Interviewer: What surface does the nanobody cover on this DUF2007 domain-containing protein from Bacteroidota?

The target sequence: MHKDWIKIMSISNQFKAEIIKGMLEENNIKVVLINKKDSAYGFGEVEIYVNEGHVLKALNLIKTNEIE

The starting nanobody, numbered sequentially rather than by an antibody scheme: QVQLQQSGGGLVQAGGSLRLSCAASGRTSDIFAMGWFRQAPGKEREFVGGILWRSGATTYADSVRGRFTISRDDAKATVYLQMNSLKPEDTAVYYCATLDKSFSVFGPSDNTIWGQGTQVTVSS

Computed backbone of the complex, before any changes:
């Protein structure tokens, strides 16, 4: 069975997305960011993907370091 | 509010080192994360690295991993970027940035506070 990439969240703030990606990668979770923002107008979001087997760990790490 | 004052920067030969500083003032208890971005002429601003303020955990862009180190001084509310093994492609204006703890995963689009920028030029 192949591992699937699962979108765990979408966020509009690029700095926040990069911090989340870095935190997950430092915990050995491979992350893919897909920038869906419209380059002309800046609307849209950055999507954060992890492999299926890491979804629960990734979400727990984000919650533990939760940004309100 | 938080205000950011950058210092450091300048001209350095390839292979050399440079240290940037970014001092936060004002309501620094609101800081959640600080980080560094850079923008070369004609290119989009790109993430360099960041630090979670409470835990001290750091992260880096792949292009600088192993060469750049972020550290902080909690008492001075200051973040540093130590840049080693500099390459001409590291030439850019470097910006310090902060996220305050009022931002939310699902909150408003951009609360980022930016420093004034400092030029780093790496000659070959």

Designer: The site is mostly one helix, with a neighbouring strand, nearby loops and the chain's tail. All structures and binding effects here are model predictions, and experiments could disagree. Each design is compared with the template, the best so far. That is initially the starting nanobody, which has no reliable placement on the target.

Interviewer: What do the nanobody replacements T59D in CDR2 and F103Y in CDR3 do?

Designer: They are predicted to weaken binding. They add a negative charge and a hydroxyl, but neither version docks convincingly, so contacts cannot explain the decline.

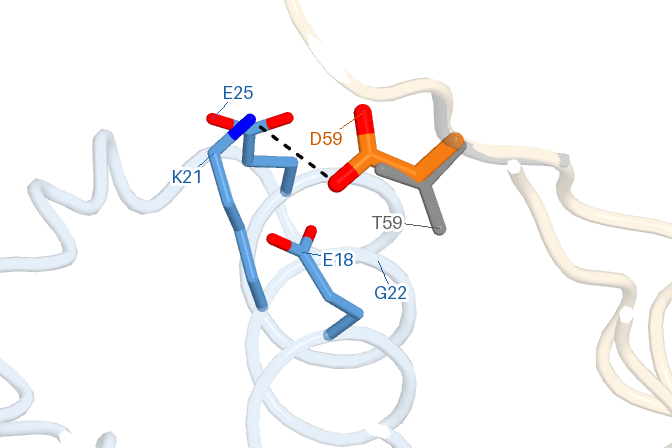
T59D near target Glu18 and Glu25, with the old binder overlaid on the new pose, the old side chain gray, the new orange and target residues blue. These views use one predicted model apiece and draw its polar contacts as dashes; the text counts only contacts that most of the models share.

Interviewer: And S102H with S104W, in CDR3?

Designer: Predicted binding is essentially unchanged. The large Trp104 rests against the target's Ile67, while His102 finds no lasting partner. That hydrophobic contact brings no clear net gain, and the template stays.

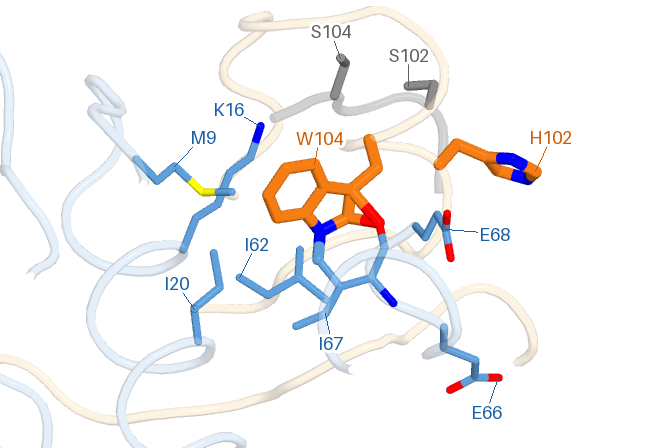
S104W and S102H with target Lys16, Ile20 and Ile67.

Interviewer: How about F32Y in CDR1 with A57F in CDR2?

Designer: This design is more likely to bind, by the model, and becomes the template. It settles into a defined position, with Phe57 against the target's Gly22, Met23 and Glu26, while Tyr32 grazes Glu66 and Ile67. Glycine leaves room on a helix for a flat ring, which may help, though the two replacements share the credit.

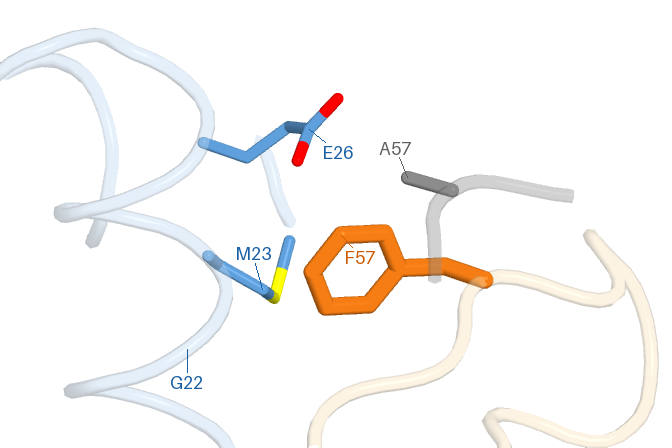
A57F beside target Gly22, Met23 and Glu26.

Interviewer: What comes of Y32L with G50R, in CDR2?

Designer: The pair is predicted to weaken binding, and the placement becomes uncertain. Tyr32 loses its ring, and Gly50, which lightly touches the target's Phe15 and Ile19, gains a long, charged side chain beside those hydrophobic residues. Either could be responsible.

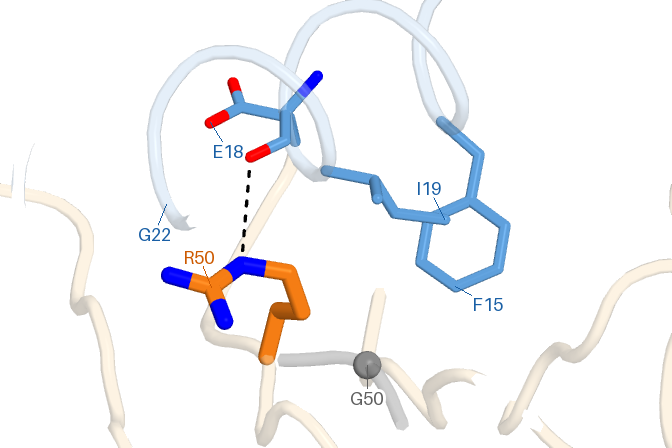
G50R near target Phe15, Glu18 and Ile19.

Interviewer: Suppose L52Y in CDR2 is combined with L99F in CDR3?

Designer: By the model, that design is far less likely to bind. In the template, Leu52 sits against the target's Ile19, and Leu99 against Phe15 and Lys16. With aromatic replacements no dependable docking remains, perhaps because rigid rings overfill space that suits leucine.

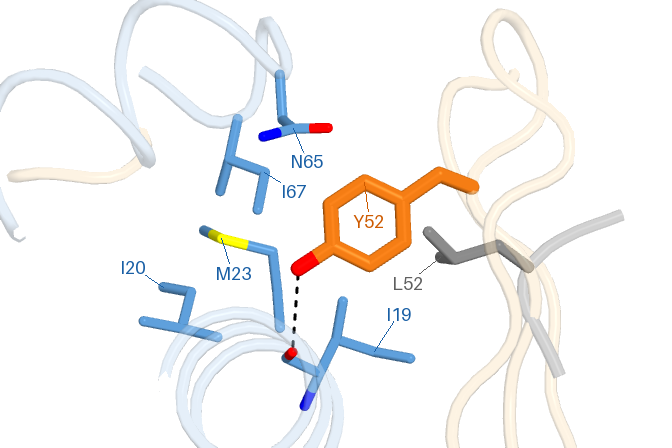
L52Y near target Ile19, Ile20 and Met23.

Interviewer: What about F57A with V105F, in CDR3?

Designer: Predicted binding weakens sharply, and the nanobody has no settled position. Alanine removes the ring covering the target's Gly22, Met23 and Glu26, while phenylalanine adds bulk where Val105 meets Ile11. Lost packing and crowding are both plausible causes.

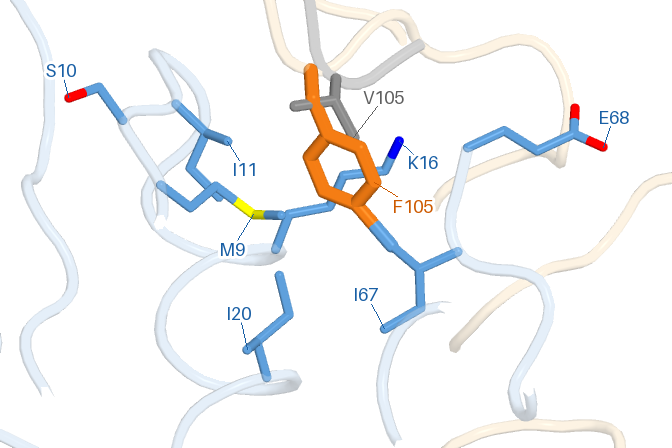
V105F near target Ile11, Ile20 and Ile67.

Interviewer: And V105F alongside G35K in CDR1 and D110Y in CDR3?

Designer: This design is much less likely to bind, by the model, and cannot be placed reliably. In the template, Gly35 brushes the target's Phe15, and Asp110 brushes Ser12 and Asn13. All three replacements add bulk, and lysine may also bury a charge. V105F is again a suspect, but is not isolated.

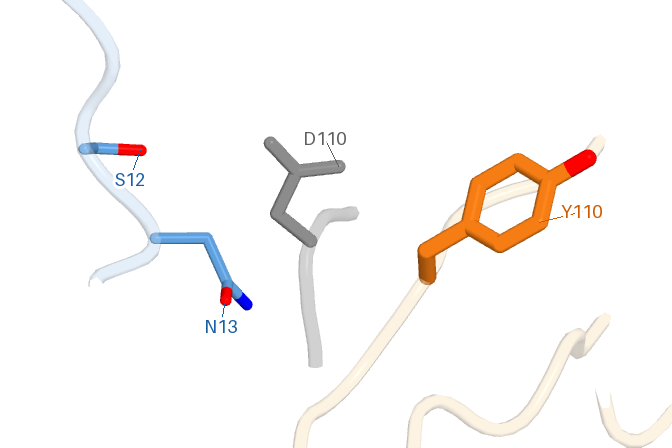
D110Y near target Ser12 and Asn13, with the variant overlaid on the template's pose.

Interviewer: How do F57Y and S104L fare?

Designer: Together they are predicted to weaken binding. The nanobody shifts, with Tyr57 meeting the target's Gly22, Glu25 and Glu26 but leaving Met23. Where Ser104 only skims Lys16, leucine reaches Ile20, Asn65 and Ile67. The binder's Tyr32 and Ala33 gain Ile19, and Ser55 hydrogen-bonds to Glu26, while Thr59 loses Gly22. These contacts do not readily explain the decline.

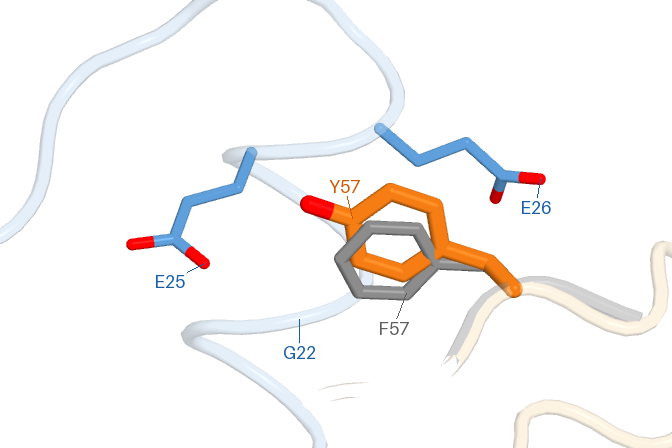
F57Y with target Gly22, Glu25 and Glu26, the old binder overlaid on the new pose.

Interviewer: What happens with G50R and T59I?

Designer: The design is less likely to bind, by the model. Arg50 presses against the target's Phe15 and Ile19, while Ile59 keeps threonine's contact with Gly22 but not Ile19. The nanobody moves, gaining backbone hydrogen bonds to Gln14 and Lys16, but its Phe47, Leu52 and Phe57 lose Phe15, Ile19 and Gly22 respectively. Arginine may be displacing better-suited hydrophobic partners.

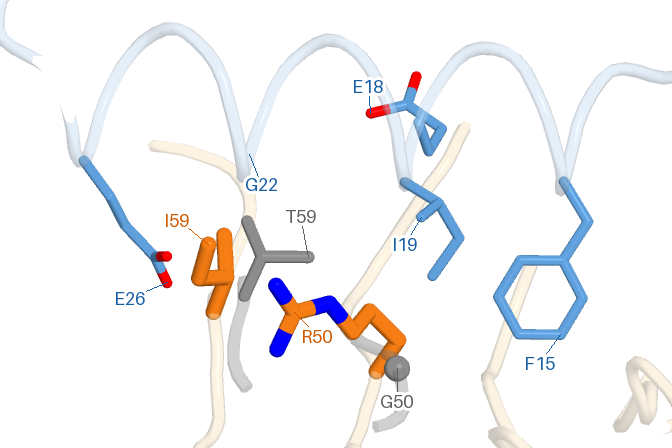
G50R and T59I with target Phe15, Ile19 and Gly22.

Interviewer: And G35M with T59Q?

Designer: A large weakening of binding is predicted, with no trustworthy placement. Methionine is uncharged, but may still crowd the gap between Gly35 and the target's Phe15. Glutamine also replaces the compact threonine lying on Ile19 and Gly22, so the cause is unresolved.

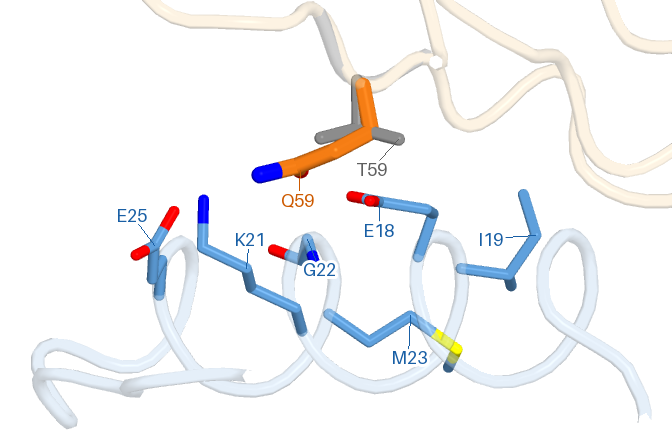
T59Q near target Glu18, Ile19 and Gly22, with the variant overlaid on the template's pose.

Interviewer: What about T59N, with S109D and N111D in CDR3?

Designer: These are predicted to strengthen binding, and all three enter the template. Asn59 exchanges threonine's packing for a hydrogen bond to the backbone of the target's Glu18. Positions 109 and 111 have no steady partners beforehand, but now Asp109 hydrogen-bonds to Asn13 and Asp111 forms a salt bridge with Lys16. Matching these polar groups probably helps.

The nanobody also shifts. Its Tyr32 and Ala33 take over Ile19 from Leu52, and Ser55 hydrogen-bonds to Glu26, while Phe47 leaves Phe15 and Phe57 leaves Met23.

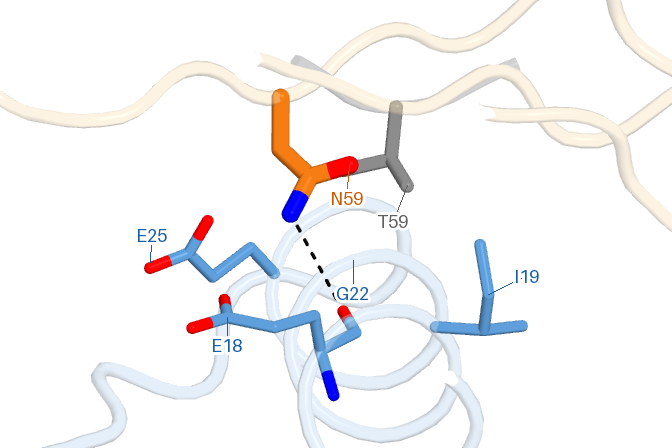
T59N beside target Glu18, Ile19 and Gly22.

Interviewer: How does Y32F with F57R compare?

Designer: By the model, it is far less likely to bind, and its position is unresolved. Tyr32, lying on the target's Ile19, loses its hydroxyl. Arginine might seem to suit Glu25 and Glu26, but it removes the ring resting on them and on Gly22. Charge may be a poor substitute for that shape, though Y32F could also contribute.

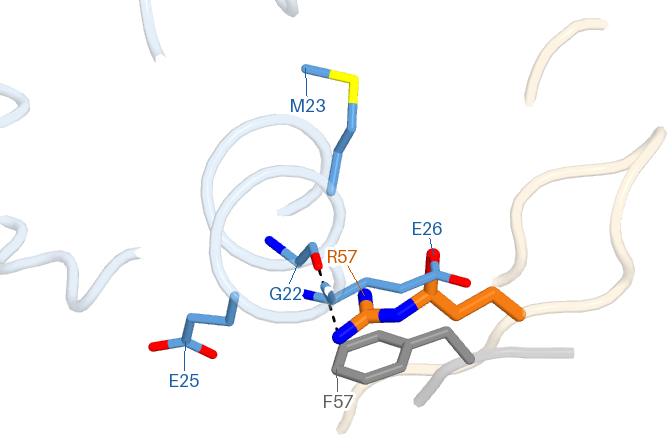
F57R near target Gly22, Glu25 and Glu26.

Interviewer: And G35L with T112S, in CDR3?

Designer: They are predicted to weaken binding greatly, leaving no credible docking. Thr112 hydrogen-bonds to the target's Asn13 and contacts Phe15, and serine keeps its hydroxyl but drops its methyl. Leucine meanwhile fills the space beside Phe15. Lysine, methionine and leucine at 35 all accompany large predicted losses, suggesting little room there, although none comes alone.

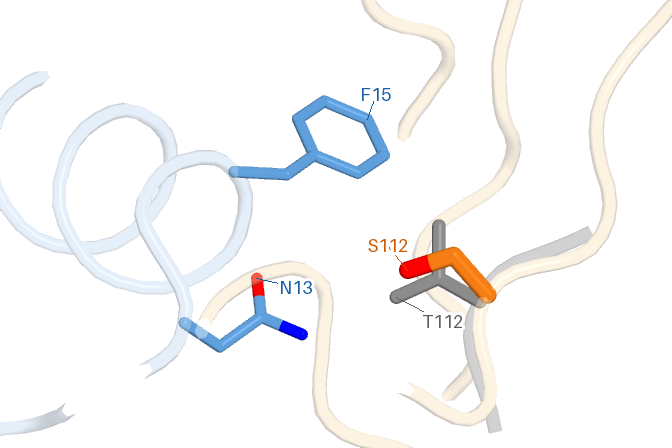
T112S near target Asn13 and Phe15, with the variant overlaid on the template's pose.

Interviewer: What do D30S in CDR1 and T112V do?

Designer: The result is more likely to bind, by the model, and is the new template. Valine resembles threonine in shape, keeping contact with the target's Phe15 while giving up the hydrogen bond to Asn13. Nonpolar packing may matter more here than that bond. Position 30 has no stable contact either way, but an indirect effect remains possible.

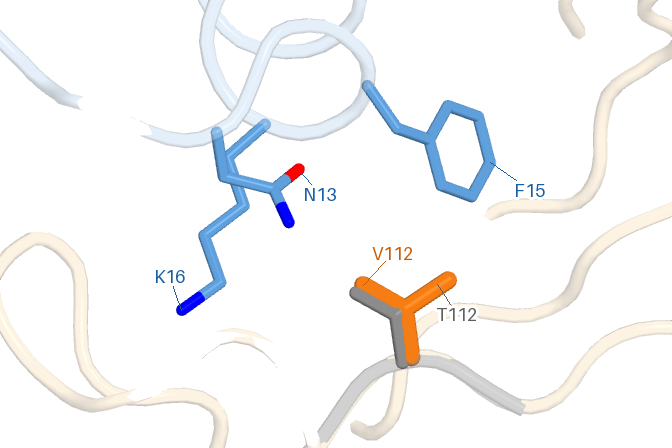
T112V with target Asn13, Phe15 and Lys16.

Interviewer: What about R54K in CDR2 with F106S in CDR3?

Designer: Binding is predicted to strengthen, so both are carried forward. Neither arginine nor lysine at 54 holds on to the target. Phe106 lies against the target's Ile11, whereas serine merely grazes Glu68. Elsewhere, the binder's Phe103 gains Ile20 and Asp109 gains a salt bridge with Lys16. Removing a bulky ring may let CDR3 settle more closely.

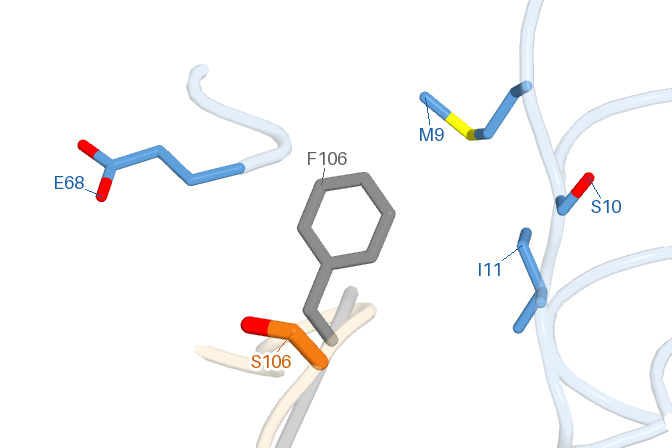
F106S near target Met9, Ile11 and Glu68.

Interviewer: And Y32L with D109Y?

Designer: That design is much less likely to bind, by the model, and has no reliable placement. Tyr32 by now both covers the target's Ile19 and hydrogen-bonds to Asn65, a bond leucine cannot make. Asp109 engages Asn13 and Lys16, and tyrosine lacks the charge for that salt bridge. Either loss could matter, and the template stands.

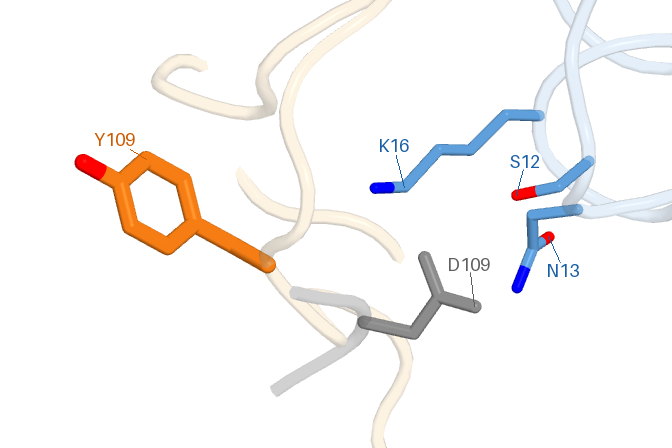
D109Y near target Ser12, Asn13 and Lys16, with the variant overlaid on the template's pose.

Interviewer: Which design is best overall?

Designer: The one combining D30S, F32Y, R54K, A57F, T59N, F106S, S109D, N111D and T112V. It is far more likely to bind than the start, by the model, though its predicted interface is only moderately certain.

Its sequence: QVQLQQSGGGLVQAGGSLRLSCAASGRTSSIYAMGWFRQAPGKEREFVGGILWKSGFTNYADSVRGRFTISRDDAKATVYLQMNSLKPEDTAVYYCATLDKSFSVSGPDDDVIWGQGTQVTVSS

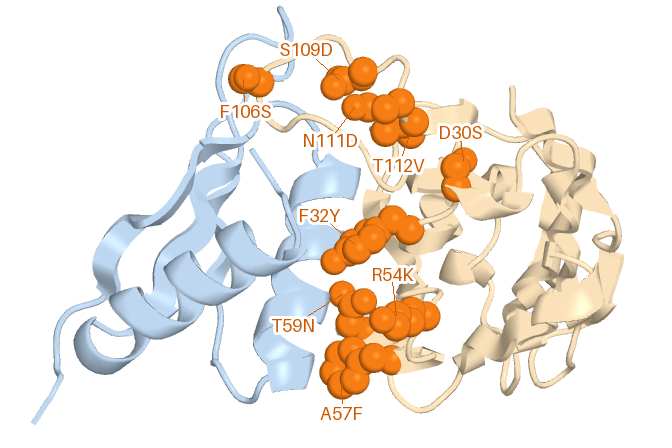
The whole final complex, with the target pale blue, the binder pale orange and side chains differing from the start as orange spheres.

Interviewer: What does this target want from a binder?

Designer: The predictions favor hydrophobic cover for its helix. The binder's Phe37, Ala97, Leu99 and Val112 surround the target's Phe15, while Tyr32, Ala33 and Leu99 cover Ile19. Leu52 meets Met23, Phe57 lies over Gly22, Phe103 reaches Ile20 and Val105 meets Ile11.

Around that core, they favor aspartates at 109 and 111 for the target's Lys16, and hydrogen bonds from Asp109 to Asn13, Asn59 to the Glu18 backbone, Ser55 to Glu26 and Tyr32 to Asn65.

They argue against enlarging the binder's Gly35 or Gly50, putting rings at 52, 99 or 105, and replacing Tyr32, Phe57 or Asp109. Because the replacements come in groups, each individual preference remains an inference.